A binding site made largely of loops poses a problem of solvation. Its exposed backbone groups and charged side chains already hydrogen-bond to water, so a binder must replace those partners while covering the nonpolar surface between them. The DUF192 domain-containing protein of Halorhodospira halochloris presents such a site, addressed here with a 77-residue minibinder. All structures are computed, and each effect on binding is a judgement drawn from a prediction model's assessment of the interface, not a measurement.

Target sequence: MALLTVPLLAGMGLHPQRDSLEQMPQGQLLIDGQQAGARIAKTPEHMAQGFQGASSEQLATEKIYFYWGDSSRPSFHMRNVSEPLAIAWIDAANVVVAVDIMEPQESGYKPPKPVVAALEMAPERTRSWGIRPGSVIEKESNQRDQR

Starting binder: SQMEVDPDQRAVLERLLRWAAERGHDVEELQRRLRAGGDEEARNEFKRLWKQFIREEGVNPDFSSMELILLIIQLAQ

Structure prediction before any mutation:
Amino acid sequence: MALLTVPLLAGMGLHPQRDSLEQMPQGQLLIDGQQAGARIAKTPEHMAQGFQGASSEQLATEKIYFYWGDSSRPSFHMRNVSEPLAIAWIDAANVVVAVDIMEPQESGYKPPKPVVAALEMAPERTRSWGIRPGSVIEKESNQRDQR
Amino acid sequence: SQMEVDPDQRAVLERLLRWAAERGHDVEELQRRLRAGGDEEARNEFKRLWKQFIREEGVNPDFSSMELILLIIQLAQ
């Protein structure tokens, strides 16, 4: 029997309620060429945080762009998230391949094919931004001052 | 909203780490750096090893190097 250790649900050295969305760096996206602000999740700590413990106001107003870079089919979950979220799965060509609506406390949300990123926000905002399969979503590069 | 850690990935992680150790990588040091956090270079090195492992071993996994890093972190807790 393949004995699987039960995942540690807490104790990763992170405090989900104290490591809130506000600690996630902000960046800019282009959604079908239109600029939009979002939180950028690119570290393991950000991936474990997401919208966990977020207030209703944050769930209604914030966006999270998750970027892991490997073309793969990761699972996402909604434990400790109190409102539905839309997730747009983004492939290596920056094209949305699917949009799912995720429900509070549910798990096992996976893209239908390999992706490198995902964008999450309130479902009505996903609709108002016109995000659907075929949409193009890119992270703008941050320009750093060159000396 | 949060990337899941899947315990079924543990066997793949163990195989990857053994494969990397056989090729002379200091997998214990790499894991320590990943567990400590804030180390983009360690994450990039792990991603490179993962890509090479996939290519050389002919595997077609359904998960990312990020999921395996999360598993490394979770197992240390």

The binder's first four residues run along the target loop around Ser75 to Arg79, pairing backbone with backbone. Its fourth helix and the preceding loop meet the target's Pro44, Met47, Trp68, Asp70 and Arg73. Each mutant is compared with the reference, the best design up to that point, which is initially the starting binder.

## Mutant 1: E67D

The E67D mutant is predicted to bind much more weakly. In the reference, Glu67 of the binder's fourth helix rests against the target's Pro74. Aspartate keeps the charge but is one methylene shorter and less favorable in a helix, either of which could matter. The mutant cannot be placed reliably on the target, so its contacts are unknown.

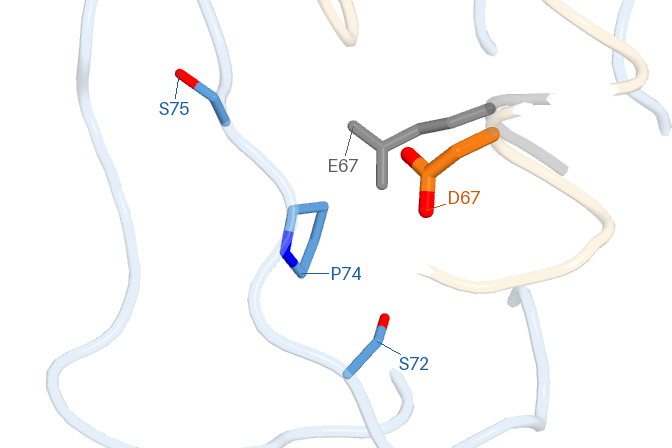
E67D near the target's Ser72, Pro74 and Ser75, with the old side chain in gray, the new one in orange and target residues in blue. Here and below, any dashes link polar atoms that lie close in one sampled model; the description keeps to bonds found in a majority of the models.

## Mutant 2: M66L

With M66L, predicted binding is far weaker. The binder's Met66, also in the fourth helix, lies against the target's Thr43, Pro44, Met47 and Trp68. Leucine keeps these contacts except that with Thr43. It is similarly hydrophobic, so its shorter, branched shape is the likely difficulty.

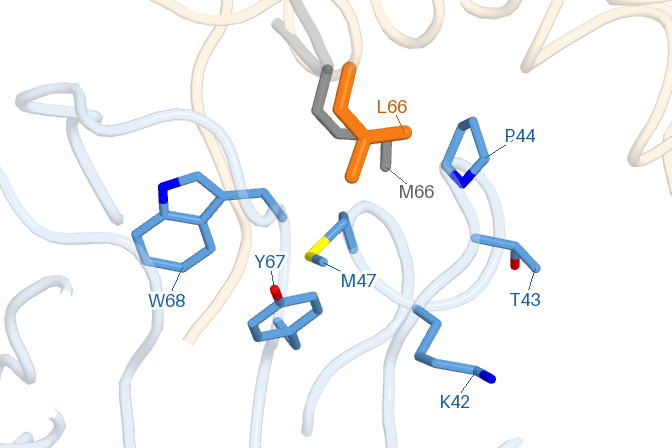
M66L among the target's Lys42, Thr43, Pro44, Met47, Tyr67 and Trp68.

## Mutant 3: M66Y

M66Y is expected to weaken binding greatly. Tyrosine touches the same target residues as methionine and adds a hydrogen bond to the backbone of the target's Lys42. However, the salt bridge from the binder's Lys47 to the target's Asp70 disappears. The rigid ring may fit only by shifting the surrounding interface.

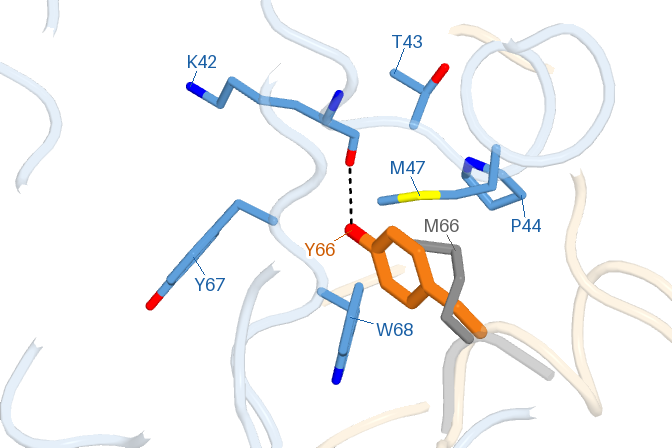
M66Y with the target's Lys42, Thr43, Pro44, Met47, Tyr67 and Trp68.

## Mutant 4: M66H

Introducing M66H gives a binder predicted to bind much more weakly. No dependable bound arrangement emerges to compare with that of methionine. Histidine plausibly suits this position poorly because it brings a stiff, polar ring to the largely nonpolar surface of the target's Pro44, Met47 and Trp68.

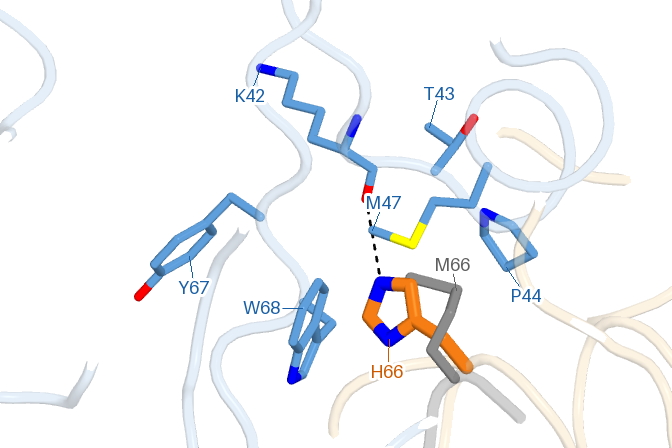
M66H beside the target's Lys42, Thr43, Pro44, Met47, Tyr67 and Trp68.

## Mutant 5: Q77F

The Q77F mutant is predicted to bind more weakly. Gln77, the binder's last residue, touches the target's Leu8, whereas phenylalanine makes no persistent contact. Added hydrophobicity helps only if it is buried, and at this chain end the ring appears to find no lasting partner.

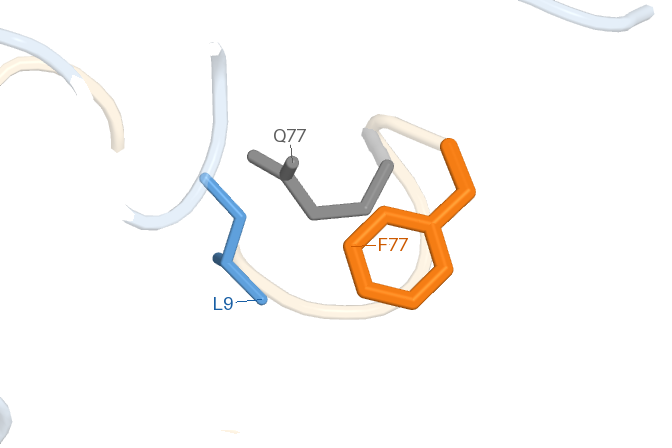
Q77F near the target's Leu9, with the old binder laid onto the new pose.

## Mutant 6: S65N

S65N brings a large fall in predicted affinity. The binder's Ser65, at the start of the fourth helix, hydrogen-bonds to the target's Asp70 through both backbone and side chain, and asparagine does the same. The losses lie nearby: the binder's Lys47 and Ser64 lose contact with Asp70, and its Asp62 loses a backbone hydrogen bond with the target's Arg73. Asparagine may keep the local bonds only in a geometry that displaces the preceding loop.

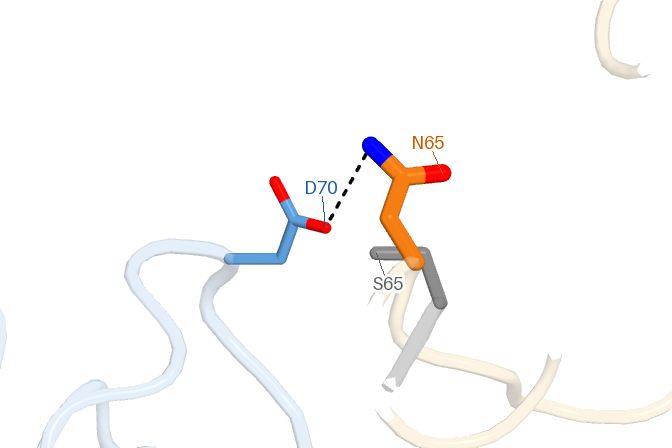
S65N beside the target's Asp70.

## Mutant 7: M66F

With M66F, the binder is expected to bind far more weakly. Phenylalanine offers a wholly nonpolar side chain to the patch that methionine covers, yet the modelled complex is too uncertain for contacts to be assigned. Together with the leucine result, this suggests that hydrophobicity alone is insufficient here.

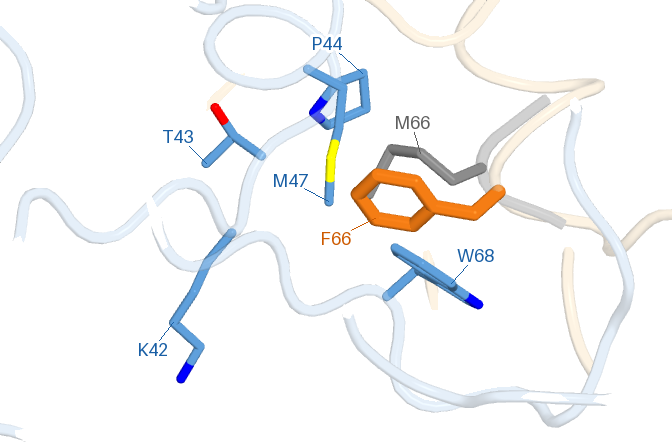
M66F among the target's Lys42, Thr43, Pro44, Met47 and Trp68.

## Mutant 8: S64Y

S64Y is predicted to make binding much weaker. Ser64 sits in the binder loop leading into the fourth helix, against the target's Asp70. The mutant has no trustworthy position on the target. One possible reason is that a bulky ring cannot be accommodated where the two loops approach each other.

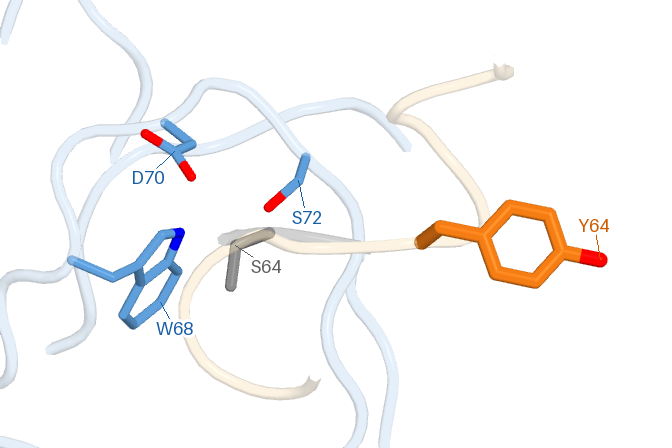
S64Y near the target's Trp68, Asp70 and Ser72, with the mutant laid onto the earlier design's pose.

## Mutant 9: G38V

The G38V mutant is computed to bind more weakly. Gly38, in a binder loop, only grazes the target's Glu45, and valine makes no lasting contact. Elsewhere, the binder's Lys47, Asp62 and Glu67 gain hydrogen bonds to the target's Trp68, Lys110 and Ser75, respectively. Meanwhile, the binder's Lys47 and Ser64 release the target's Asp70, and Asp62 loses its backbone pairing with the target's Arg73. Valine restricts backbone angles far more than glycine does, so an altered loop may be repositioning these distant residues.

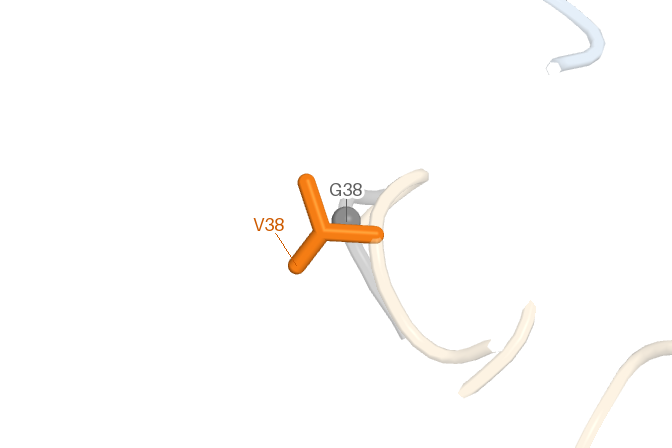
G38V, with no target residue close enough to be drawn.

## Mutant 10: F63Q

F63Q yields a binder predicted to bind more tightly, and this mutant becomes the reference. Both phenylalanine and glutamine at this binder loop position merely brush the target's Ser72, so the contacts do not explain the gain. A polar amide may suit the surroundings better than a nonpolar ring, or it may influence the conformation of the loop.

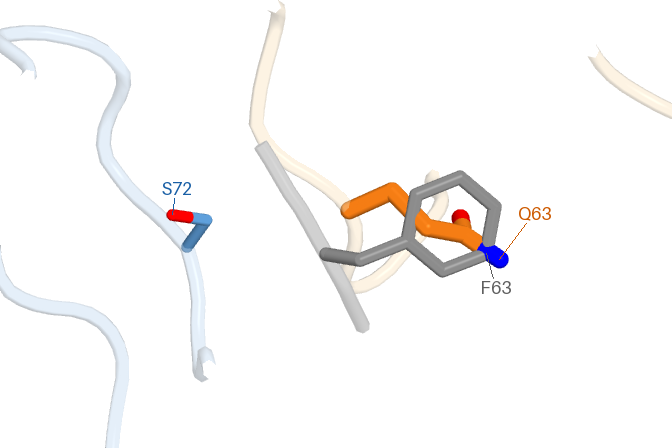
F63Q beside the target's Ser72.

## Mutant 11: S1R

Adding S1R to the new reference is predicted to weaken binding sharply. The binder's Ser1 hydrogen-bonds to the target's Glu120 and to the backbone of its Phe51 and His77. Arginine could in principle pair with Glu120, but the mutant gives no credible bound structure. A long side chain probably lacks room where serine satisfies these closely spaced partners.

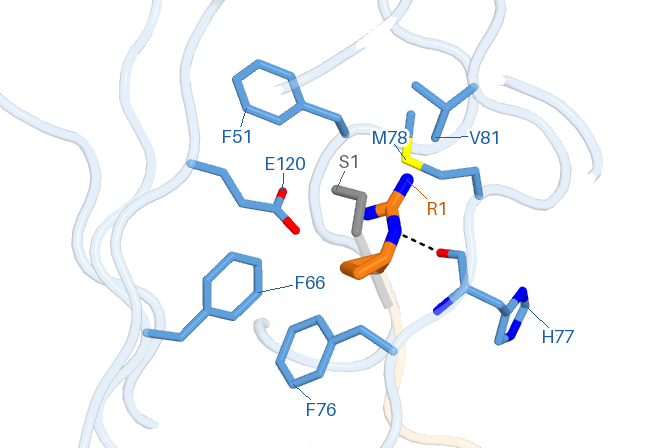
S1R among the target's Phe51, Phe66, Phe76, His77, Met78, Val81 and Glu120.

## Mutant 12: R23N

The R23N mutant is expected to bind much more weakly. Arg23 lies in the binder's first helix and has no regular contact with the target, and the mutant's placement is unresolved. Interface contacts therefore offer no explanation. Asparagine is less favorable in helices than arginine, so an effect on the binder's own fold is possible.

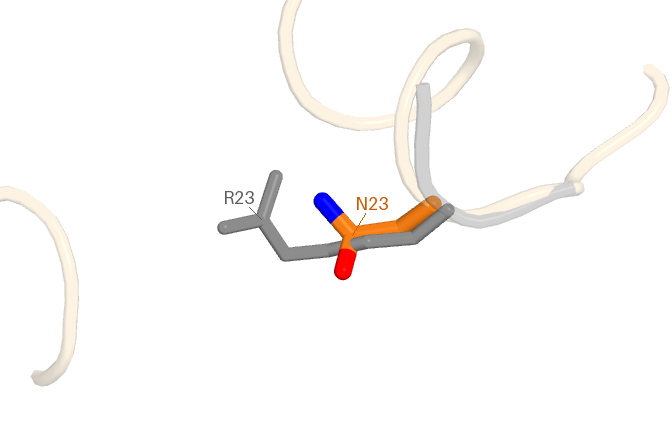
R23N with the mutant laid onto the earlier design's pose and no target residue near enough to be drawn.

## Mutant 13: I73T

With I73T, predicted binding is weaker. Ile73, in the binder's fourth helix, leans on the target's Pro44, a contact that threonine does not maintain. A hydrogen bond from the binder's Glu4 to the target's Ser75 is also lost. The smaller, more polar side chain probably covers the proline ring less effectively.

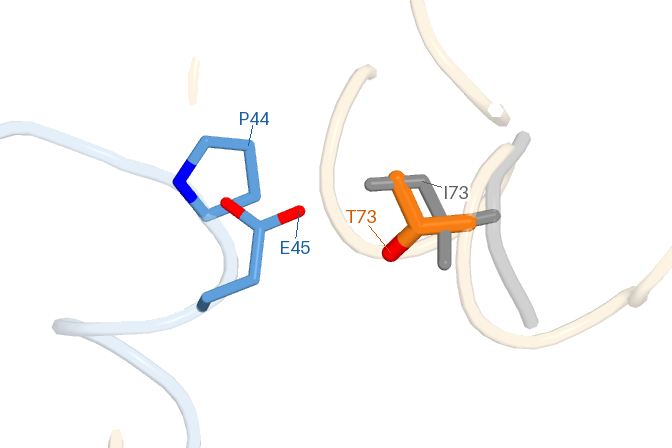
I73T near the target's Pro44 and Glu45.

## Mutant 14: S65Y

The S65Y mutant is predicted to bind more tightly and becomes the reference, carrying F63Q with it. Tyrosine retains the backbone hydrogen bond to the target's Asp70 and gives up serine's side-chain bond, instead lying against Asp70 and hydrogen-bonding to the backbone of the target's Trp68. The binder's Ser64 turns its contact with Asp70 into a hydrogen bond, and its Glu67 gains one to the backbone of the target's Ser75. Tyrosine thus seems to reach a new partner while leaving its neighbors well placed, which asparagine did not achieve in the starting binder.

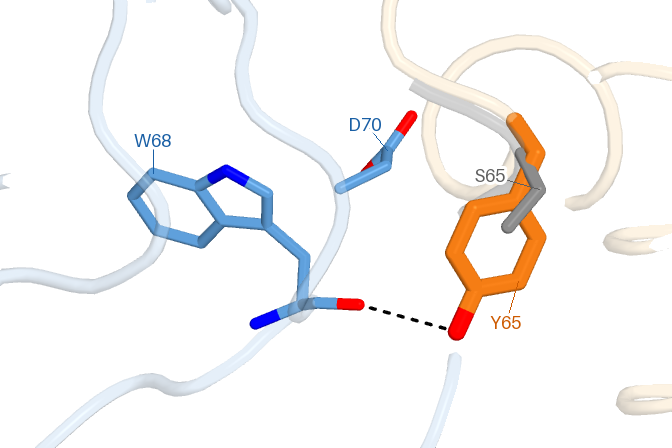
S65Y with the target's Trp68 and Asp70.

## Mutant 15: I72V

I72V leaves predicted binding essentially unchanged, and the substitution is not retained. Neither isoleucine nor valine at this position in the binder's fourth helix makes sustained contact with the target. Removing a methylene while keeping a branched, nonpolar side chain appears to be tolerated.

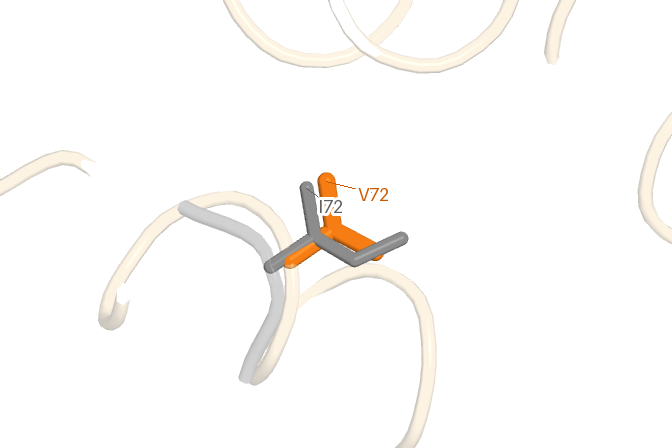
I72V, with no target residue within drawing range.

## Mutant 16: R43K

The R43K mutant is predicted to bind about as tightly as the reference, which stays in place. Arg43, in the binder's third helix, lies across the target's Thr43 and Pro44. Lysine instead hydrogen-bonds to the backbone of the target's Lys42. Both side chains are long and positive, and the exchange of interactions seems roughly even.

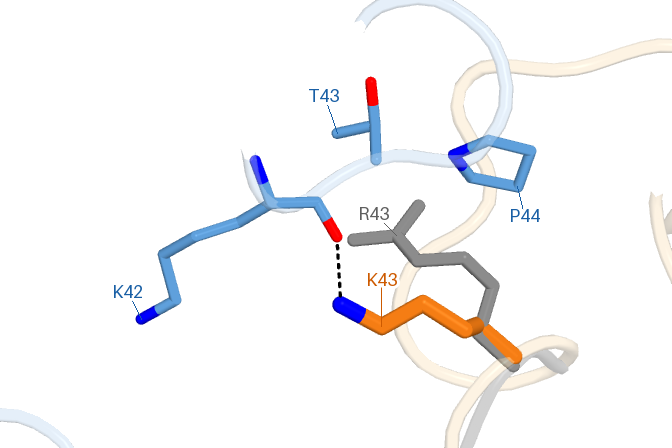
R43K beside the target's Lys42, Thr43 and Pro44.

## Mutant 17: M66F

M66F, now made in the F63Q/S65Y reference, is predicted to bind far more weakly. Here phenylalanine can be placed: it touches all of methionine's partners as well as the target's Lys42. The binder's adjacent Tyr65, however, loses its backbone hydrogen bond to the target's Asp70. As with tyrosine at position 66, the ring appears to be accommodated at the expense of an interaction with Asp70.

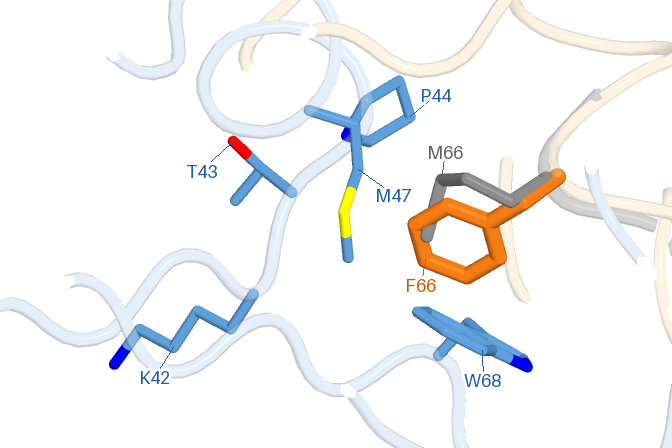
M66F in the F63Q/S65Y binder, among the target's Lys42, Thr43, Pro44, Met47 and Trp68.

## What the predictions favor

The best design overall is F63Q/S65Y. It is predicted to bind much more tightly than the starting binder, and its interface is modelled with confidence.

Final binder: SQMEVDPDQRAVLERLLRWAAERGHDVEELQRRLRAGGDEEARNEFKRLWKQFIREEGVNPDQSYMELILLIIQLAQ

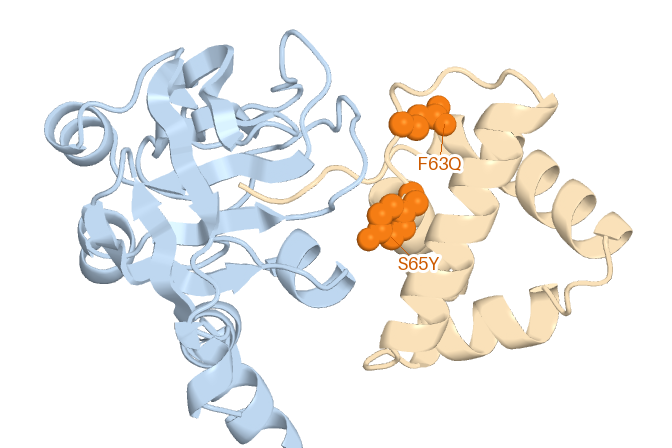
The final complex, with the target in pale blue, the binder in pale orange and the side chains that differ from the start as orange spheres.

The predictions favor a binder that engages two neighboring parts of this target. At the first, binder residues 1 to 4 supply backbone hydrogen bonds to the target's Met47, Ser75 and His77. The binder's Met3 covers nonpolar target residues including Trp68 and Phe76, and its Glu4 forms a salt bridge with the target's Arg79. Of these positions only the first is varied, and there a small, polar serine is strongly preferred to arginine.

At the second, the target's Pro44, Met47 and Trp68 favor a flexible, unbranched methionine at binder position 66 over leucine or any ring tested. The binder's Ile69 and Leu70 also cover Pro44, and isoleucine is preferred to threonine at position 73. Around the target's Asp70 to Ser75, the favored binder has aspartate at 62 paired with the target's Arg73, a polar glutamine at 63, a small serine at 64, tyrosine at 65 and the longer acid, glutamate, at 67. Position 43 accepts arginine or lysine.

The predictions argue against bulk at binder positions 1 and 64, asparagine at 65 and phenylalanine at 77. They also discourage replacing the binder's Gly38 with valine or its Arg23 with asparagine, although neither contributes much direct contact. Throughout, a new contact is no guarantee of tighter predicted binding, particularly when it disturbs the hydrogen bonds around the target's Asp70 and Arg73.